The target is a DUF424 family protein from a Candidatus Lokiarchaeota archaeon.

Target (residues written without a prefix): MKVYIKLHNKPSGQVIAVCDADLLGKVIKTKKLSINVSTGFYKGELISIEEAINILKNASNFNIIGSNIIAAVVRNKIIPDTAILKINNIPLAMKFII

Starting antibody Fv (heavy chain H:, light chain L:, each numbered sequentially): VH: EVQLVESGGGLVQPGGSLRLSCAASGYTFSDYVINWVRQAPGKGLEWVGDINTKTGKTNYNQNFKDRFTISRDKSKNTAYLQMNSLRAEDTAVYYCARTPKELFPGRMTYYWGQGTLVTVSS VL: DIQMTQSPSSLSASVGDRVTITCRASESDSIFGGYFRNWFQQKPGKAPKLLIYSGFLLQSGVPSRFSGSGSGTDFTLTISSLQPEDFATYYCHQLSIGSSAFGQGTKVEIK

Computed backbone of the complex, before any changes:
């Protein structure tokens, strides 16, 4: 299974964006919230989930979306399962360290 | 039970200095961020800055960066707000508030202290 | 720094009314702040109370008449049927890496 990963380097710190490959470019909506899985933010290298997990293990700040990548980050204890947010049955998580 | 207790408020003359304390209890101090938020009488909430209590890293509202310094003492589970060159517009209730060090959109907590009043007047 | 603009600054309403408060961020819904948008309620002499976090999630113990919605630069707090205990000042808030900002507040008064 493959994911897109893009590294955003900013003065405030690096943010790593990851999405399941099949979600790229989609808009995920509910009555209250809309999430754009935008190519500008998520479209980087196409890599394996294993490679993405190796990168995310050491990441301070990340934004990830999709059932496959989220299951893997929970399984690897990168985030607690109680921190996952589901929008229209699609899981997402962000982690920011202040 | 989580508690945050601000202290050190009082009357101070313009140009003076004052140090506020935020004593924390009921949790592991180094696992959270302490924020300073102020509220002038009849006015809204204004974020002053925060501190990562583990690392000591601070962030400031640009309006206060030159006059206010946030610090902490891990051995006392206490954060501080040092305010220098005080002005009449700094008159406010000063709150400390605890937020998670790791921010997750599906999980958020806020704990606020009771506030301490700072009055800057001649 | 991100600026948060709330409207209205005050309103008068009756018990049972539907109330909507709007907040606009000076920057588009960014990867840092899009999910850390909060609503606080504050009564005189008290510290603020978290009602809504991450735009739409209800804090434990908050009645279901409160709801949040929105995306991009705009988000709202709605009280579907105003109750006597809801007369207070409401603040929108955004927390992101290295910054935090509150709206100026909306005072909800009894008509």
């Amino acid at each position: 299974m493959k994911v897109y990963i893009k590294l955003h380097n900013k003065p405030s710190g690096q943010v790593i964006a990851v999405c399941d490959a099949d979600l790229l470019g989609k808009v995920i909506k509910t009555k209250k919230l809309s999430i754009n899985v935008s190519t500008g933010f998520y479209k980087g290298e196409l890599i394996s989930i294993e490679e993405a997990i190796n990168i995310l293990k050491n990441a301070s700040n990340f934004n990830i979306i999709g059932s496959n990548i989220i299951a893997a980050v929970v399984r690897n204890k990168i985030i607690p399962d109680t921190a996952i947010l589901k929008i229209n049955n699609i899981p997402l998580a962000m982690k920011f360290i202040i | 039970e989580v508690q945050l207790v601000e202290s050190g408020g009082g009357l101070v003359q313009p140009g003076g200095s004052l140090r506020l304390s935020c004593a924390a209890s009921g949790y592991t101090f180094s696992d959270y961020v302490i924020n300073w938020v102020r509220q002038a009488p009849g006015k809204g909430l204004e974020w002053v800055g925060d501190i990562n209590t583990k690392t000591g890293k601070t962030n400031y509202n640009q309006n206060f960066k030159d006059r206010f310094t946030i610090s902490r003492d891990k051995s006392k589970n206490t954060a501080y707000l040092q305010m220098n060159s005080l002005r009449a517009e700094d008159t406010a209730v000063y709150y400390c508030a605890r937020t998670p060090k790791e921010l997750f959109p599906g999980r958020m907590t806020y704990y606020w202290g009771q506030g301490t009043l700072v009055t800057v007047s001649s | 720094d991100i600026q948060m603009t709330q409207s209205p600054s005050s309103l008068s309403a009756s018990v049972g009314d539907r109330v909507t408060i709007t907040c606009r961020a000076s920057e588009s819904d960014s990867i840092f702040g899009g999910y850390f948008r909060n609503w606080f309620q504050q009564k005189p002499g008290k510290a603020p109370k978290l009602l809504i976090y991450s735009g739409f999630l209800l804090q434990s113990g908050v009645p279901s008449r409160f709801s949040g919605s929105g995306s991009g630069t705009d988000f709202t707090l709605t009280i579907s049927s105003l109750q006597p205990e809801d007369f207070a000042t409401y603040y929108c808030h955004q927390l992101s890496i290295g910054s935090s900002a509150f709206g100026q507040g909306t005072k909800v008064e009894i008509k």

All structures and binding outcomes here are computed predictions, not assay results.

The first round makes two replacements, L:F36->L in CDR-L1 and L:I97->V in CDR-L3. L:F36 rests on M94 and F96, in a strand near the target's C terminus, while L:I97 touches S12, N61 and F96. Set against the starting design, the variant is predicted to be an equivalent binder. The leucine keeps M94 but lets go of F96, and the valine adds V15 and a backbone hydrogen bond to S12. Gains and losses may cancel, and neither replacement is kept.

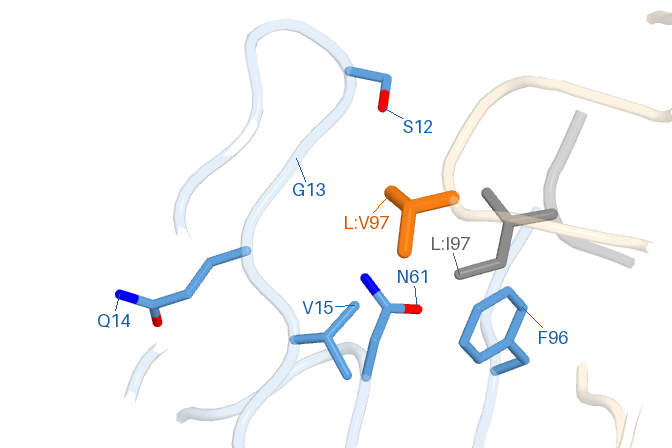
L:I97->V near S12, V15, N61 and F96, with the old side chain in gray, the new one in orange and target residues in blue. Only one of the repeated predictions is pictured each time, with dashes for its possible hydrogen bonds; the text goes by what most predictions agree on, which may be fewer bonds.

Round two takes L:I97->V alone, removing a methyl group from the side chain that meets S12, N61 and F96. In the prediction, this seems inconsequential for binding. The valine holds S12 and F96 but loses N61, so the extra reach of isoleucine apparently counts for little. The starting design remains the current lead.

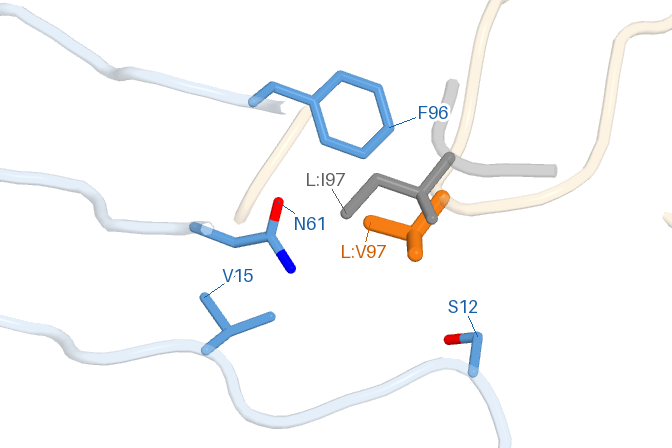
L:I97->V with target residues S12, V15, N61 and F96.

Round three combines L:I31->F and L:Y35->S, both in CDR-L1. L:I31 sits against V15 and F41, and L:Y35 spreads across a hydrophobic patch of L33, I35, L85, L92 and M94. The sequence is modelled to bind about as tightly as the current lead. The phenylalanine lies against H8, K10 and F41 and makes a backbone hydrogen bond with N63, while the serine retains only M94. One ring may compensate for the loss of the other, but neither change is tested alone, and both are dropped.

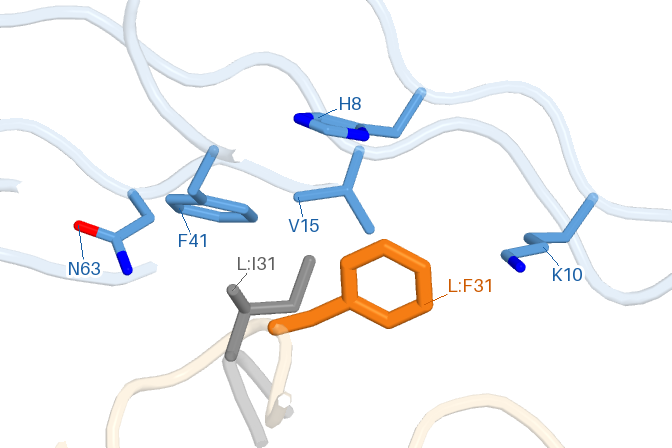
L:I31->F with target residues H8, K10, V15, F41 and N63.

Round four tries L:I97->L, again at the residue touching S12, N61 and F96. Carrying it, the binder is improved in predicted binding and becomes the current lead. The leucine packs against S12 and F96, and L:I31 now reaches F96 too, although L:L95 slips off I98. Valine had the same direct partners without any gain, so the benefit may come from shape: leucine branches farther from the backbone and could fit better beside the F96 ring.

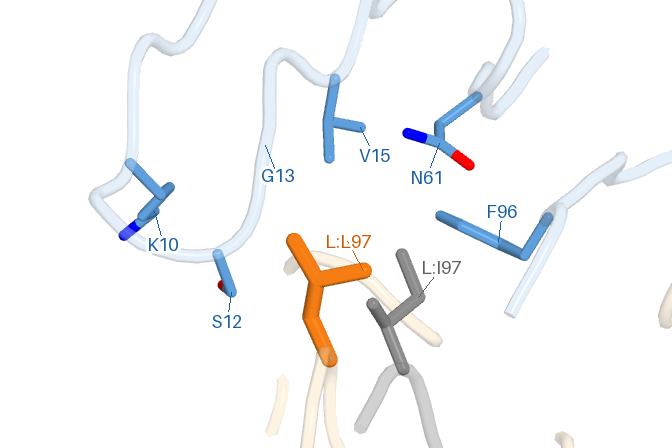
L:I97->L with target residues including S12, N61 and F96.

Round five moves to CDR-H3 with H:L103->V. The leucine hydrogen-bonds to F96, main chain to main chain, and its side chain covers F96 and I98. Predicted engagement of the target improves, and the replacement is carried forward. Valine preserves all of this, while its neighbor H:E102 gains a salt bridge to K95 and contact with I97. L:L95 also picks up F96 as L:I31 releases it. Valine favors an extended backbone, which plausibly helps the loop lie along the target strand.

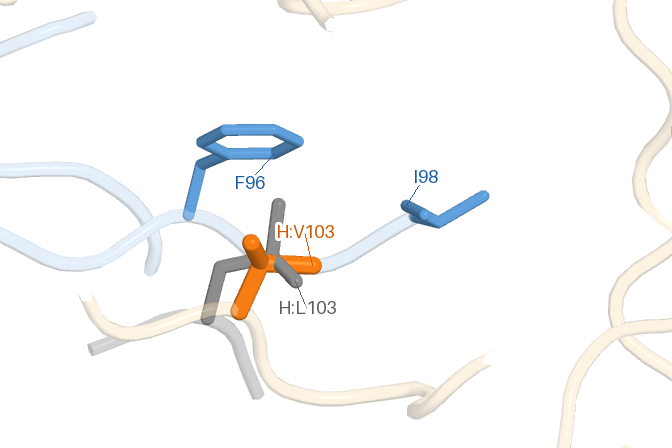
H:L103->V with target residues F96 and I98.

Round six tests H:K101->N, at a residue whose backbone hydrogen-bonds to that of I98, the target's last residue. The variant is predicted to be a weaker binder than the current lead and is set aside. The hydrogen bond survives and nothing else shifts, so the contacts do not explain the loss.

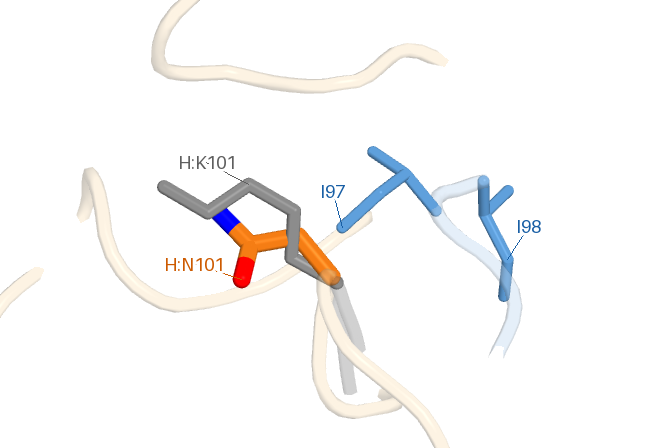
H:K101->N with target residues I97 and I98.

In round seven, L:S96->E alters a CDR-L3 serine that only grazes F96. The replacement seems unfavorable to predicted binding, and the serine stays. Glutamate makes no better contact, although L:L95 regains I98. A carboxylate near a hydrophobic surface, with no positive partner on the target, may be costly to accommodate.

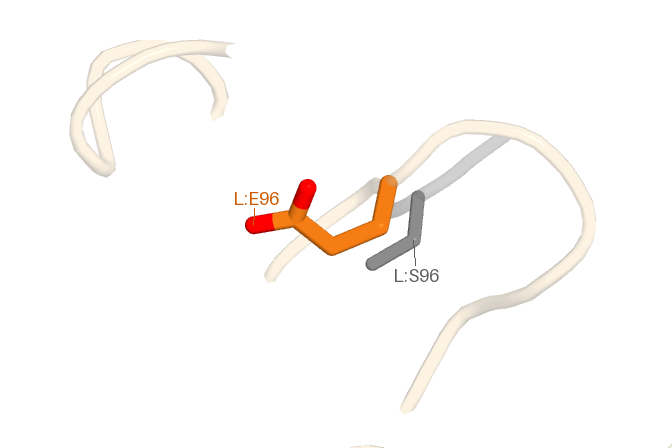
Close-up of L:S96->E, with no target residue near enough to be drawn.

Round eight makes H:N52->V in CDR-H2, where the asparagine hydrogen-bonds to the backbone of I98. The sequence is expected to bind more loosely than the current lead and is not kept. Valine packs against I98 but has no polar group to make the bond. The backbone link between L:G70, in the framework, and K32 also disappears. The likely lesson is that the end of the target chain needs a polar partner here.

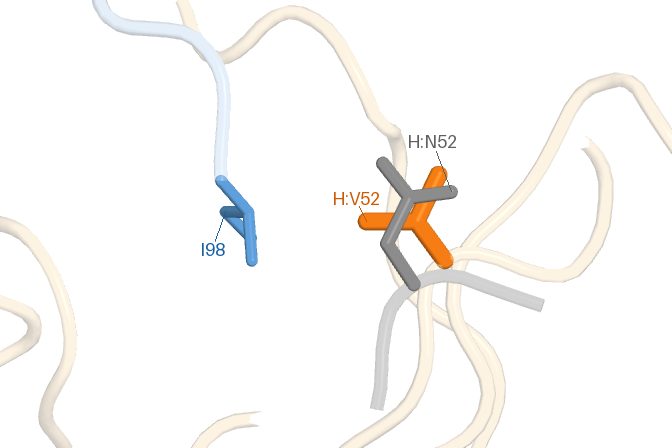
H:N52->V with target residue I98.

Round nine pairs H:P105->I with L:L57->N. The CDR-H3 proline rests on L85 and M94, whereas L:L57, in CDR-L2, has no persistent target contact in the current lead. With both, the binder is improved in modelled binding and takes the lead. Isoleucine keeps the proline's partners and adds a main-chain hydrogen bond with M94, while L:N57 stays clear of the target. Elsewhere, L:Y35 bonds to the S34 backbone, L:F56 reaches L85 and L:L97 loses a contact with N61. Proline has no amide hydrogen to donate, so replacing it could extend the strand pairing, though the two replacements cannot be credited separately.

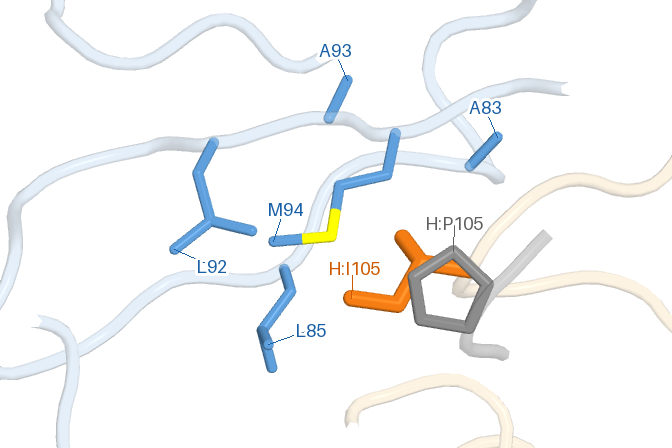
H:P105->I with target residues A83, L85, L92, A93 and M94.

Round ten brings back H:K101->N, now with L:G34->N in CDR-L1. The lysine pairs with I98 through its backbone, and the glycine makes no lasting contact with the target. Computed engagement improves, and both replacements enter the current lead. Neither asparagine adds a contact of its own. Instead, H:I105 reaches A93, H:R107 hydrogen-bonds to T82 and L:F32 meets V15, while L:Y35 loses its bond to S34. The effect therefore looks indirect. Since H:K101->N alone was unfavorable earlier, the difference may lie with L:N34, the altered background or the combination.

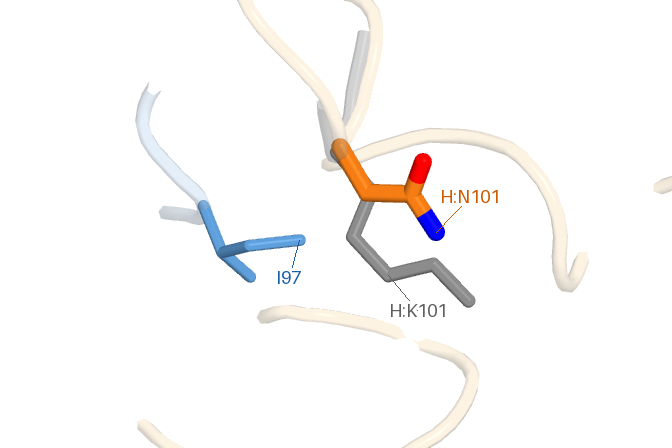
H:K101->N with target residue I97.

Round eleven makes H:P100->V and H:F104->T in CDR-H3. The proline just brushes I98, while the phenylalanine lies against I79, P80, A83 and K95. The variant is predicted to bind about as well as the current lead, which stands. Valine remains marginal, and threonine keeps only A83 and K95. The H:E102 salt bridge goes, as do the links from H:I105 to A93 and the M94 backbone. The contacts do not explain why these losses cost so little.

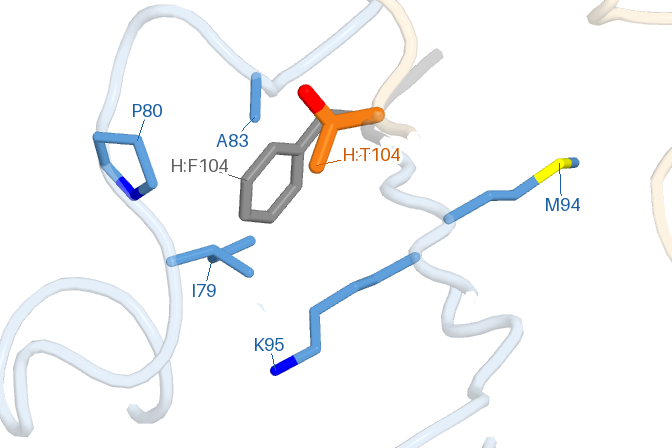
H:F104->T with target residues I79, P80, A83, M94 and K95.

Round twelve combines H:V33->A in CDR-H1 with H:G106->A in CDR-H3. The valine touches I98, and the glycine skims T82 and A83 on a target helix. The pair seems favorable to predicted binding and is carried forward. H:A33 still reaches I98, and H:A106 settles on A83. H:R107 now packs against T82 and L:L97 gains a backbone hydrogen bond with S12, while L:L95 loses I98. The methyl at H:106 may fill a small gap and stiffen the loop, but the smaller residue at H:33 could matter as much.

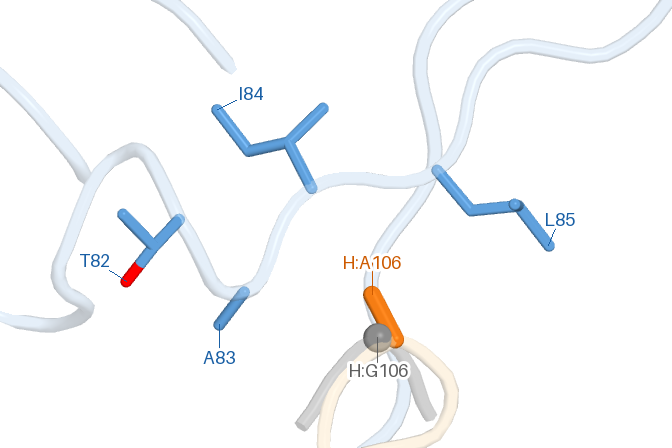
H:G106->A with target residues T82, A83, I84 and L85.

Round thirteen tries H:A33->P and H:N101->V. Both positions meet I98, the first by packing and the second through its backbone. The sequence is modelled to bind more loosely, so the current lead is retained. Both contacts persist, leaving no visible cause. Proline or the branched valine might strain the local backbone, but this round cannot say which, if either.

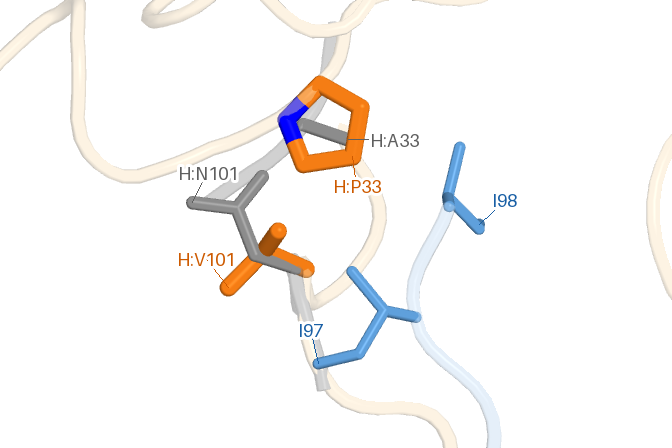
H:N101->V and H:A33->P with target residues I97 and I98.

Round fourteen tests H:R107->F, replacing a CDR-H3 arginine that hydrogen-bonds to T82 and lies against T82 and A83. The binder is essentially unchanged in predicted binding, and the arginine stays. The ring covers the same residues without the hydrogen bond, which suggests that neither the bond nor the charge is essential.

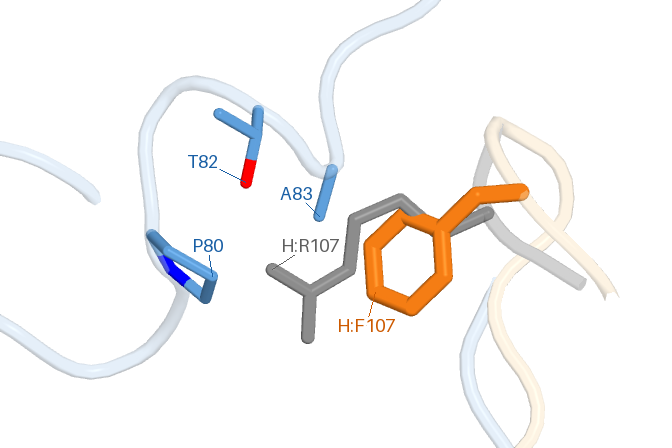
H:R107->F with target residues P80, T82 and A83.

In round fifteen, H:N101->L puts a hydrophobic side chain on the residue that pairs with the I98 backbone. Modelled engagement is comparable to that of the current lead, and the replacement is not kept. The hydrogen bond remains, although H:E102 loses I97. Leucine finds no packing partner on the target, which may be why it adds nothing.

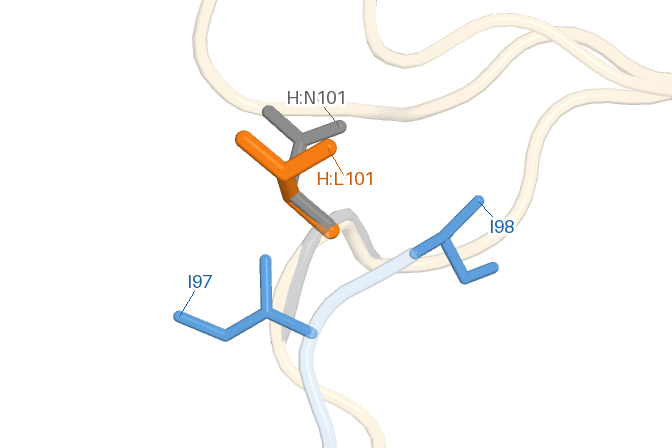
H:N101->L with target residues I97 and I98.

Round sixteen combines H:P100->Y with L:L97->T. The proline is at the fringe of I98, and the leucine contacts S12, G13, N61 and F96, with a backbone hydrogen bond to S12. The variant is predicted to be an equivalent binder, and the current lead holds. Tyrosine scarcely touches I98, while threonine hydrogen-bonds to S12 and packs only on F96. H:A106 gains I84, and H:R107 loses its packing on T82. The polar contact may offset some of the lost hydrophobic surface.

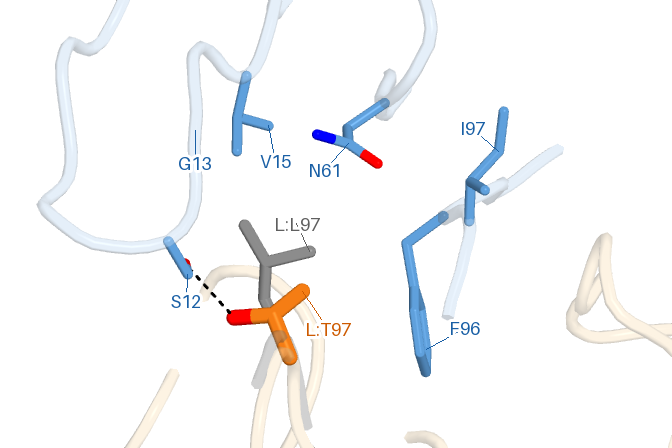
H:P100->Y is not the focus of this view, which shows L:L97->T with S12, G13, N61 and F96.

Round seventeen makes H:N101->A, trimming the residue paired with I98 to a methyl side chain. This seems inconsequential for predicted binding and is not adopted. The main-chain hydrogen bond is intact, as it is with every residue tried here. The position appears to work mainly through its backbone, although round six shows that the side chain can matter in some backgrounds.

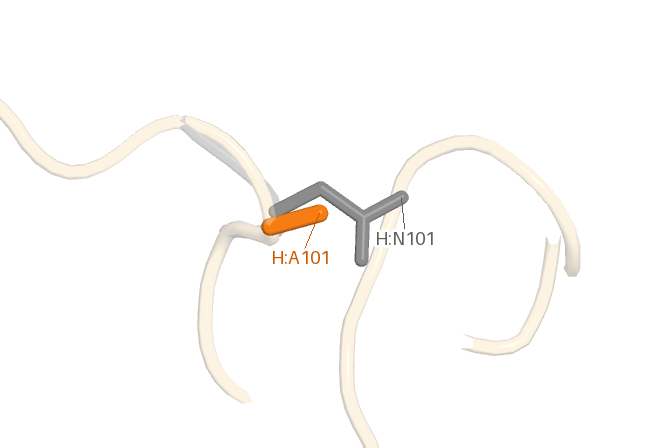
Close-up of H:N101->A, with no target residue near enough to be drawn.

The best design overall is the lead from round twelve, carrying H:V33->A, H:K101->N, H:L103->V, H:P105->I, H:G106->A, L:G34->N, L:L57->N and L:I97->L. It is predicted to bind far better than the starting design, and its interface is modelled with confidence.

Final sequence: VH: EVQLVESGGGLVQPGGSLRLSCAASGYTFSDYAINWVRQAPGKGLEWVGDINTKTGKTNYNQNFKDRFTISRDKSKNTAYLQMNSLRAEDTAVYYCARTPNEVFIARMTYYWGQGTLVTVSS VL: DIQMTQSPSSLSASVGDRVTITCRASESDSIFGNYFRNWFQQKPGKAPKLLIYSGFNLQSGVPSRFSGSGSGTDFTLTISSLQPEDFATYYCHQLSLGSSAFGQGTKVEIK

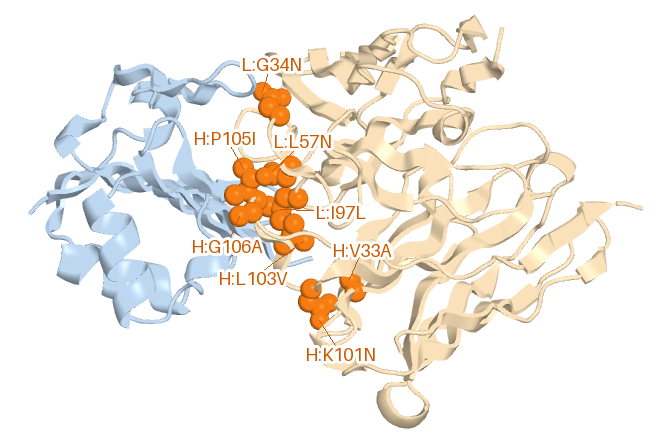
The final complex, with the target in pale blue, the binder in pale orange and side chains that differ from the start as orange spheres.

The predictions favor a binder that runs CDR-H3 along the target's C-terminal stretch, with H:101, H:103 and H:105 making backbone hydrogen bonds to I98, F96 and M94. Branched hydrophobic residues suit the latter two positions, valine at H:103 and isoleucine at H:105, with H:E102 facing K95. At I98, the models prefer the hydrogen-bonding asparagine at H:52. Alanines at H:33 and H:106, against I98 and A83, are favored as a pair.

The light chain supplies much of the hydrophobic cover. L:F32, L:F36, L:L95 and L:L97 gather around F96, with leucine preferred over isoleucine or valine at L:97. L:I31 covers V15 and F41, while L:Y35 and L:F56 lie against L33 and nearby residues. H:F104 and H:R107 meet the region from I79 to A83, though both can be replaced with little predicted change in the variants tried, as can H:P100.

The predictions argue against glutamate at L:96, against trading the polar side chain at H:52 for valine, and against combining proline at H:33 with valine at H:101. They also caution against judging H:101 in isolation, since the same asparagine is unfavorable in one setting and part of an improvement in another.